Fitting a minibinder to an exposed loop on a stress-response A/B barrel protein

An exposed loop that mixes greasy and charged residues poses a chemical problem: a binder must cover the nonpolar side chains without stranding the charges away from water. The target here was a Stress-response A/B barrel domain-containing protein from Sordariomycetes, and the binder was a 75-residue helical minibinder. All structures and binding effects described here were predicted by computation, not measured at the bench.

Target sequence: MPVVHVVLMAFEPLATPQETDKIVQSMLALKDKCIHPATQKPYVKSTKGGANLTSDGFAEGYSHSFVMEFETGEECAYYSDEDPVHLEFIESTSGIVSKTLVVDFTPGVF

Starting binder: GASSSGSPSAVWSEEELRRRVRAFLELLARLLERGERKKYEKSLARLEELMAEDPELARIVAEVEAEMEREERRR

A model of the two together, with the target as the first chain:
């Protein structure tokens, strides 16, 4: 079943625009860089992201959001737990991203 | 005109920098309250690195710390 992977990011208050833009671009690039070992092909179906348009009072401090799509829960689990490209990206956020919120769902399943 | 590649005091106005410094100090305090020592040490080390390279930032941090201490004593 398909999985939609939603990520909210907050940046450290003193992170510069250059630092935050680098993280944003690296996150968007994961779609092209992440390769599944079973197929040797890209497996992130889509990625969209943007700056949060809501006010800080309703945003819990999150400034950016990304929505990724996977065809299967196995692909989402591999991305989250094992993919070395994704794990390297997580390491690169250290000291720049102060917190994240992650929600996964299958469209139409409540 | 202070926009440049690396320094917080060059990127942000003084008013904006004060707001961001206060938010950062509040983040540090919250990390200690939650017992998140590894994250606290990493964020503190980052702040110290920035202050060592940006004297205007270091001045503002000291001023904001003093303001927060005065507010706490009035509580």
């Amino acid at each position: 079943m398909p999985v939609v992977h939603v990520v909210l990011m907050a940046f450290e208050p003193l992170a510069t625009p250059q630092e935050t833009d680098k993280i944003v671009q690296s996150m968007l690039a994961l779609k092209d860089k992440c390769i599944h070992p079973a197929t040797q092909k890209p497996y992130v179906k889509s990625t969209k992201g943007g700056a949060n348009l809501t006010s800080d009072g309703f945003a819990e401090g999150y400034s950016h959001s990304f929505v990724m799509e996977f065809e299967t829960g196995e692909e989402c689990a591999y991305y989250s737990d094992e993919d070395p490209v994704h794990l390297e990206f997580i390491e690169s956020t250290s000291g720049i991203v102060s917190k994240t919120l992650v929600v996964d769902f299958t469209p139409g399943v409540f | 005109g202070a926009s440049s590649s690396g320094s917080p005091s060059a990127v942000w106005s003084e008013e904006e920098l004060r707001r961001r410094v206060r938010a950062f100090l509040e983040l540090l305090a919250r990390l200690l309250e939650r017992g998140e020592r590894k994250k606290y040490e990493k964020s503190l080390a980052r702040l110290e690195e920035l202050m060592a390279e940006d004297p205007e930032l270091a001045r503002i941090v000291a001023e904001v710390e003093a303001e927060m201490e005065r507010e706490e004593r009035r509580r």

The site comprised the target's loop from E12 to T16, the helical residues P17 to E19, and a second stretch from S94 to K99. Each step changed several binder residues at once in the running best, initially the starting design.

The first step, P8E + A23I + L47V, ranked far worse. Binder A23, in helix 1, had rested against target P13, while P8 in the N-terminal loop and L47 in helix 2 had grazed target L14. The variant could not be placed reliably. Isoleucine may have crowded the proline, or glutamate may have been unwelcome beside a leucine.

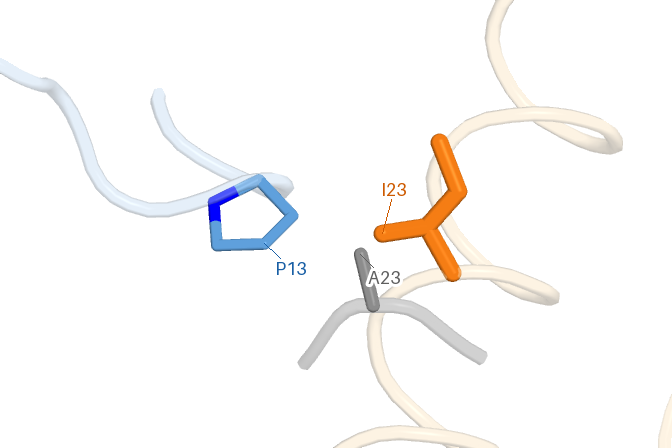
A23I is shown near target P13, with the old side chain in gray, the new one in orange and target residues in blue. Throughout, dashed lines are the polar contacts of just the one model drawn; the text counts only contacts that most of the models share.

W12L + L27N + L47K was also predicted to bind much worse, and its placement was uncertain. The binder's loop residue W12 had lain against target P17, a typical pairing of aromatic ring and proline that leucine cannot reproduce. The other changes put polar groups where leucines had brushed the target, L27 at P13 and S98, and L47 at L14.

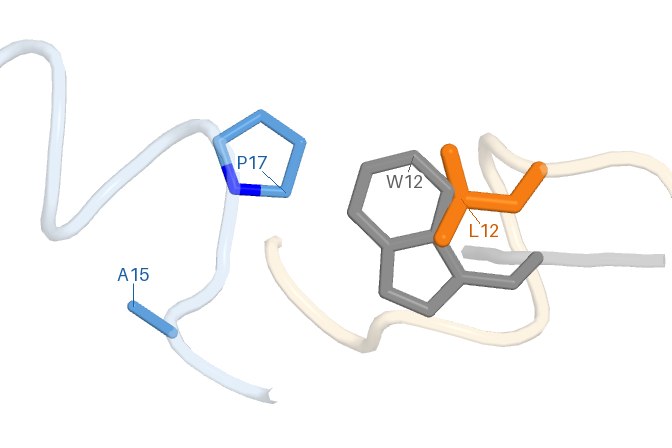
W12L is shown with target A15 and P17.

For S43M + R46A + L57F, the predicted effect was strongly negative. In binder helix 2, S43 had hydrogen-bonded to target E12 and R46 had formed a salt bridge with target E19. Neither replacement could serve those carboxylates, which may explain why no dependable pose emerged. L57, in helix 3, had only skimmed target L14.

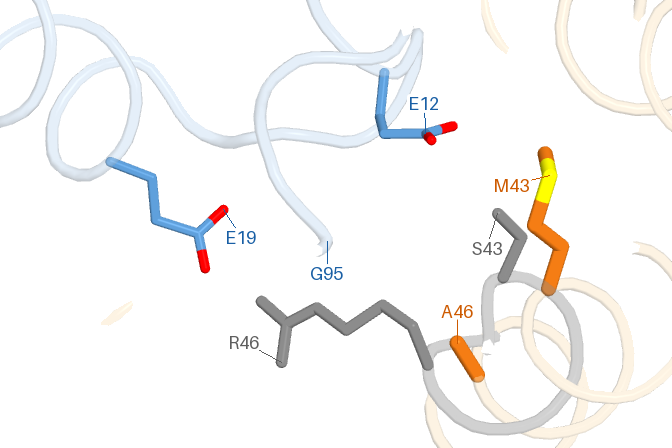
R46A and S43M are shown with target E12, E19 and G95.

G6V + S43A + R46E was much less likely to bind, by the model, and gave no trustworthy complex. Binder G6 had sat lightly by target T16, and alanine removed the S43 hydroxyl. The likeliest liability was the charge reversal at binder position 46, which would set a carboxylate near target E12 and E19.

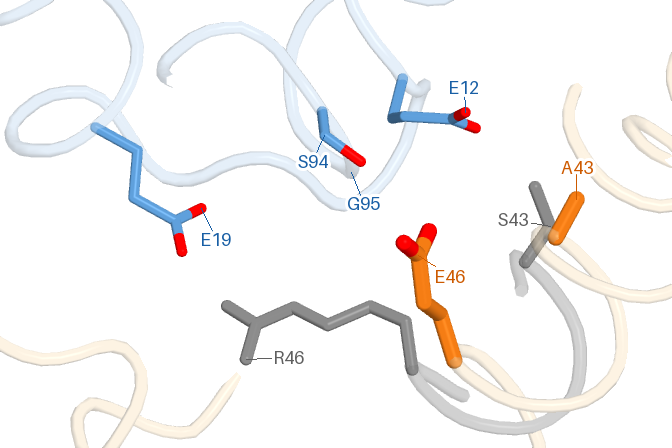
R46E and S43A are shown with target E12, E19, S94 and G95.

The next step, R20Y + A23K + L57F, ranked far below the running best. Binder R20, in helix 1, had leaned on target P13 and hydrogen-bonded to its backbone. Tyrosine lacks arginine's reach and array of donors, and lysine brought length and charge to the A23 contact with the same proline. The binding mode was left unresolved.

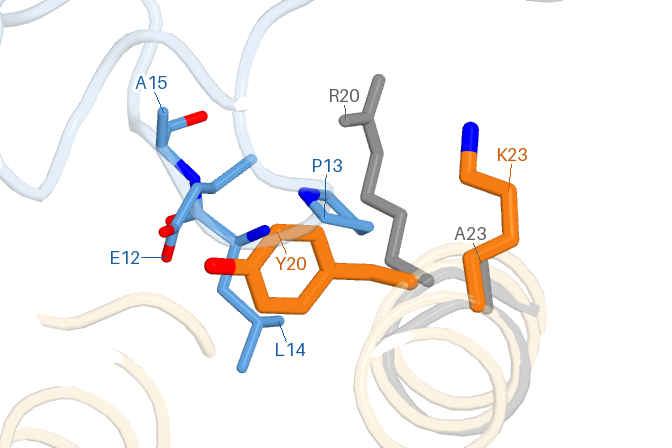
R20Y and A23K, laid onto the earlier design's pose, are shown with target E12, P13, L14 and A15.

R20K + R46K + L57I was predicted to be deleterious. These conservative changes preserved charge and hydrophobicity, yet yielded no reliable pose. Perhaps the target's P13 backbone and E19 favored arginine's broad guanidinium group over lysine's amine, although branching at binder position 57 could also have mattered.

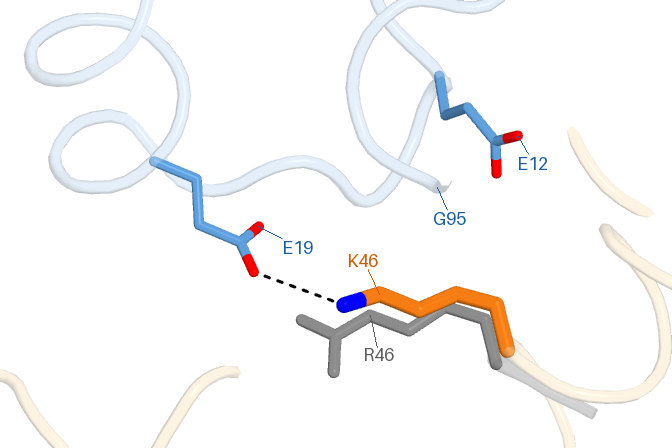
R46K is shown with target E12, E19 and G95.

S5Q + F24V + L27H ranked worse. Binder F24, in helix 1, had spanned target E12, P13 and L14, whereas the smaller valine reached only P13 and L14. H27 lost leucine's light contacts, and Q5 grazed target Q18 as serine had. Binder P8 settled against target L14, but the S43 hydrogen bond disappeared. Thinner coverage of the loop was a plausible cause.

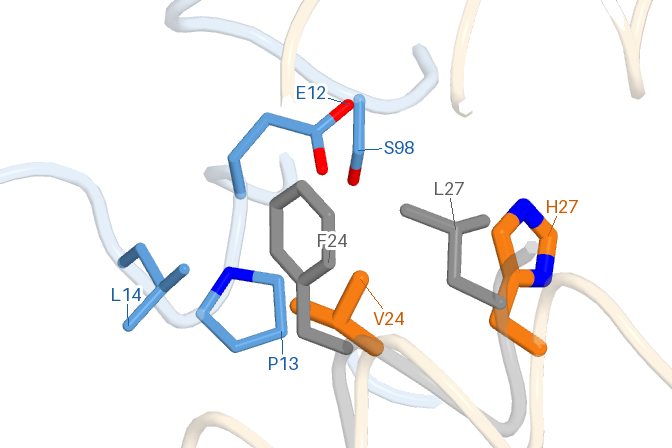
F24V and L27H are shown with target E12, P13, L14 and S98.

With R20Q + L27A + K42R, the binder was predicted to bind far worse and had no well-defined position. Glutamine shortened the side chain that had reached the target's P13 backbone, and alanine trimmed the nonpolar surface of helix 1. Arginine kept the charge of binder K42, which had lain against target S94.

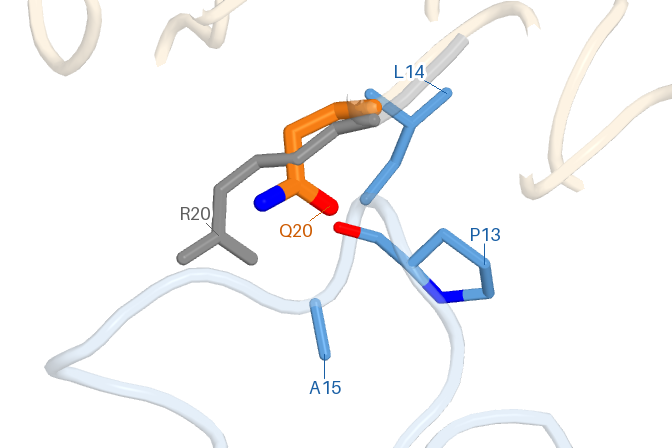
R20Q is shown with target P13, L14 and A15.

G6N + W12F + L31F ranked far better and became the running best. Binder F12 covered target T16 as well as P17, N6 brushed Q18 and E19 in addition to T16, and F31 came within reach of target S98, where leucine had made no lasting contact. Binder R46 added a salt bridge to target E12, while the S43 hydrogen bond to that glutamate was lost. The gain may have come from broader coverage and better charge pairing, but no single change could be credited.

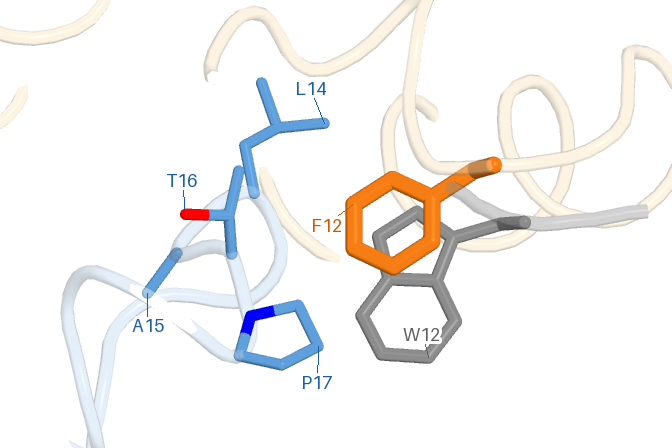
W12F is shown with target L14, A15, T16 and P17.

Made on that new background, P8E + F24V + L57M had a strongly negative predicted effect. Binder P8, F24 and L57 had all touched target L14, with F24 also covering E12 and P13. Adding a charge, removing a ring and introducing a more flexible chain probably disturbed this nonpolar cluster, and the complex could no longer be modelled with confidence.

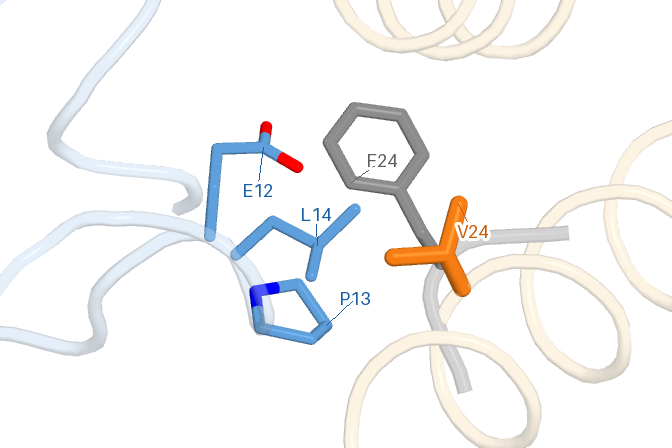
F24V is shown with target E12, P13 and L14.

N6D + A23I + F24Y was far less likely to bind, by the model. Binder I23 still met target P13, and L27 now did too. However, Y24 lost contact with target E12, and so did the R46 salt bridge. D6 stayed near target T16 and Q18 but no longer touched E19, possibly through repulsion between like charges.

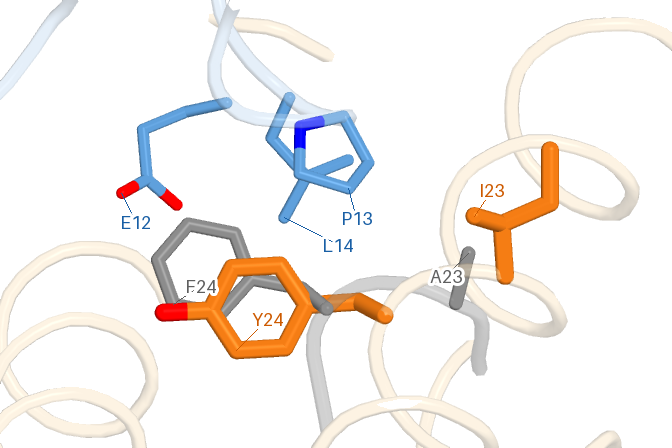
F24Y and A23I are shown with target E12, P13 and L14.

S3P + K42A + S43A was predicted to be beneficial and was carried forward. Binder A42 skimmed target S94 and G95 as lysine had, A43 picked up a light contact with G95, and position 3 stayed clear of the target. These small differences did not explain the gain, though alanine may have steadied helix 2. S43 had already lost its hydrogen bond, so its hydroxyl had little left to offer.

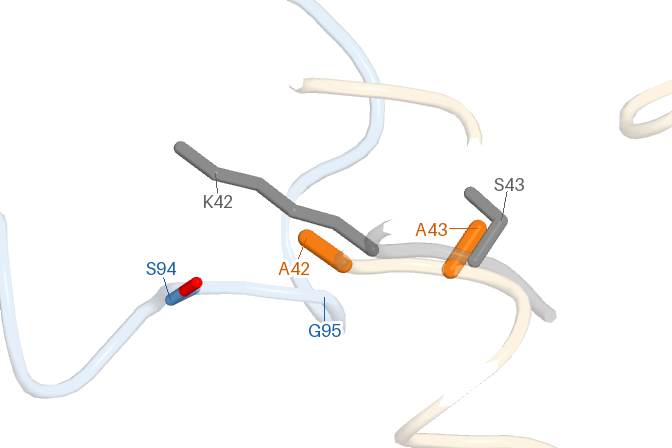
K42A and S43A are shown with target S94 and G95.

R20K + K39Y + R46W ranked much worse than this running best. Binder W46 lay across target E12, L14, A15, G95 and I96, but gave up arginine's salt bridges to E12 and E19. K20 touched target P13 without the backbone hydrogen bond, and Y39 lost lysine's light contacts with target S98 and K99. Binder L27 also came away from target E12 and S98, and F31 from S98. Extra packing at position 46 apparently could not offset these losses.

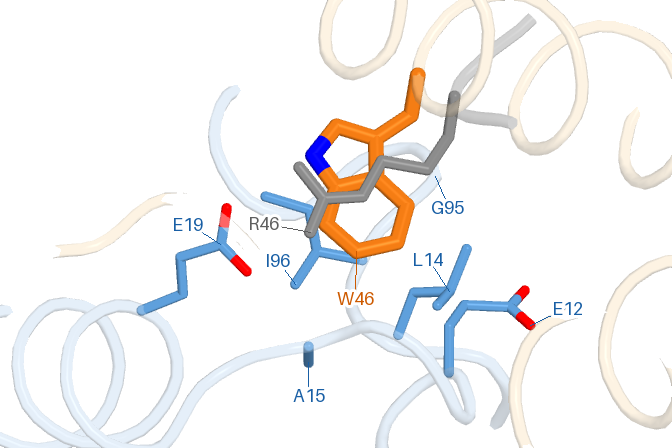
R46W is shown with target E12, L14, A15, E19, G95 and I96.

F12G + L17W + K39A was predicted to be highly deleterious, and no credible pose was found. Glycine removed the binder ring that had covered target T16 and P17, and probably loosened the loop. Tryptophan added bulk where binder L17 had just reached target L14, while alanine shortened K39 near target S98 and K99.

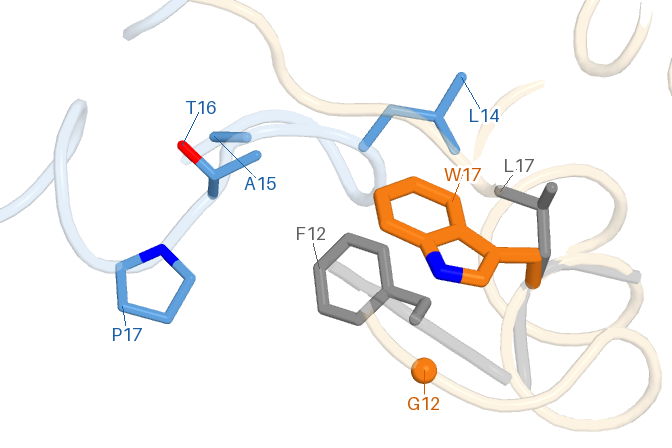
F12G and L17W, laid onto the earlier design's pose, are shown with target L14, A15, T16 and P17.

For A2P + N6G + F24Y, binding was predicted to be far worse. In the running best, binder N6 had hydrogen-bonded to target T16 and rested on Q18, but glycine only grazed T16. Y24 again missed target E12, hinting that its hydroxyl fitted poorly. Binder V21 left target L14, and L27 left E12 and S98, although V11 gained contact with target P17. Position 2 remained away from the interface.

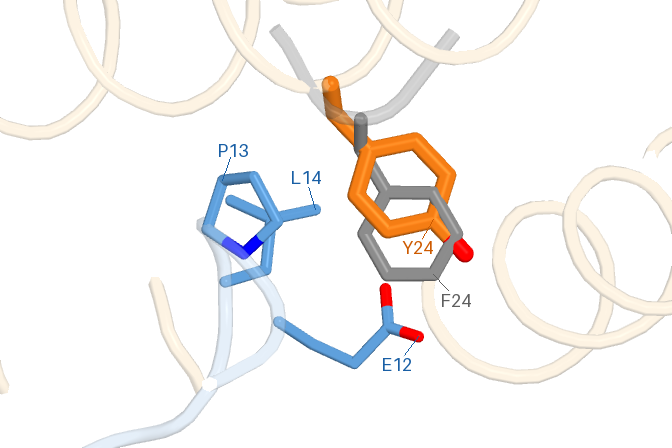
F24Y is shown with target E12, P13 and L14.

F12E + A23V + L50V ranked far worse, with no secure placement. A carboxylate was presumably a poor substitute for the binder's ring over target T16 and P17. The valines added bulk against target P13 and shortened the reach of binder position 50, in helix 2, toward target L14.

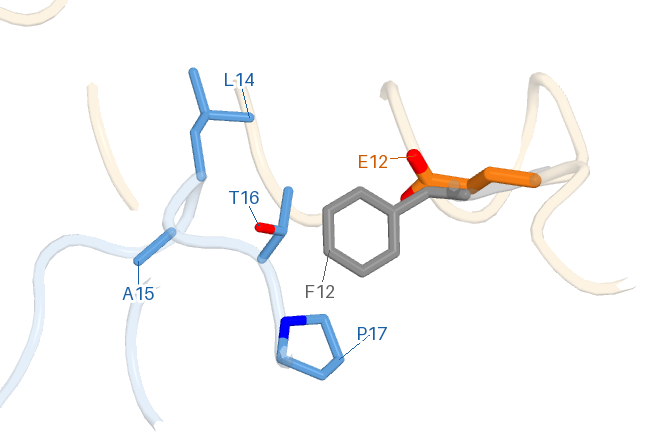
F12E, laid onto the earlier design's pose, is shown with target L14, A15, T16 and P17.

The predicted effect of N6Y + F24V + R46F was strongly negative, and the pose was again uncertain. Together, the changes replaced the binder's amide at target T16, its ring over E12, P13 and L14, and the cation paired with E12 and E19. Any of these could have been costly.

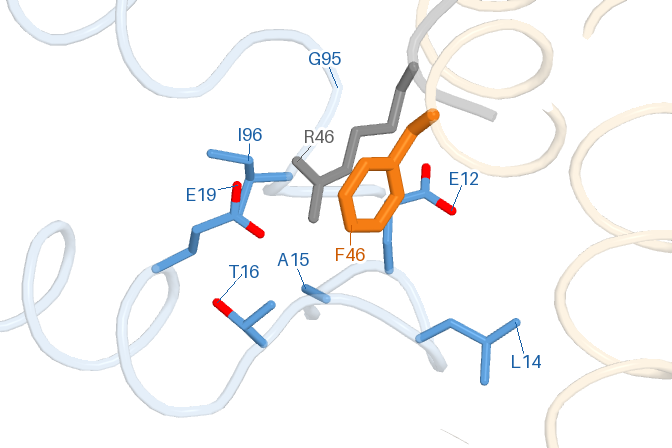
R46F is shown with target E12, L14, A15, T16, E19, G95 and I96.

The best design overall combined G6N + W12F + L31F with S3P + K42A + S43A. It ranked far better than the start and had a confidently predicted interface.

Final binder: GAPSSNSPSAVFSEEELRRRVRAFLELLARFLERGERKKYEAALARLEELMAEDPELARIVAEVEAEMEREERRR

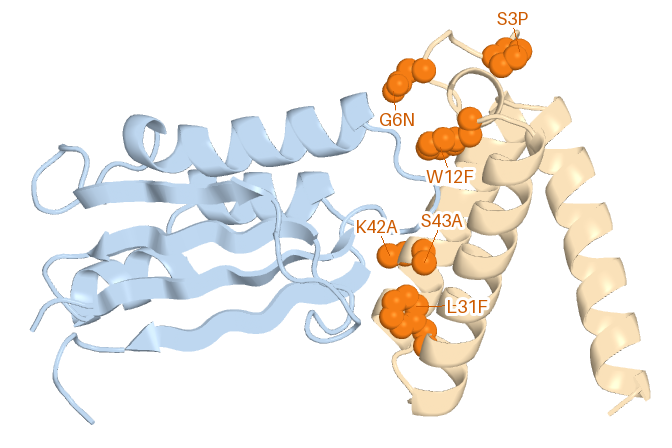
The whole final complex is shown with the target in pale blue, the binder in pale orange and the side chains that differ from the start as orange spheres.

The predictions favored a nonpolar cradle for the target's loop, edged with polar anchors. Binder F24 spanned target E12, P13 and L14, with small A23 against P13 and with P8, V21, L50 and L57 around L14. An aromatic residue at binder position 12 covered target P17, phenylalanine also joining V11 over T16, while binder L27 and F31 extended the surface to target S98. The favored anchors were R46 for target E12 and E19, R20 for the P13 backbone, and N6 for T16. Alanine sufficed at binder positions 42 and 43.

Because changes came in groups, these preferences remained inferences. The predictions argued against replacing either arginine, even with lysine, against valine or tyrosine at binder position 24, and against enlarging position 23. They also disfavored losing the ring at position 12, placing acidic residues at positions 6, 8, 12 or 46, and putting charge into the nonpolar shell around target L14.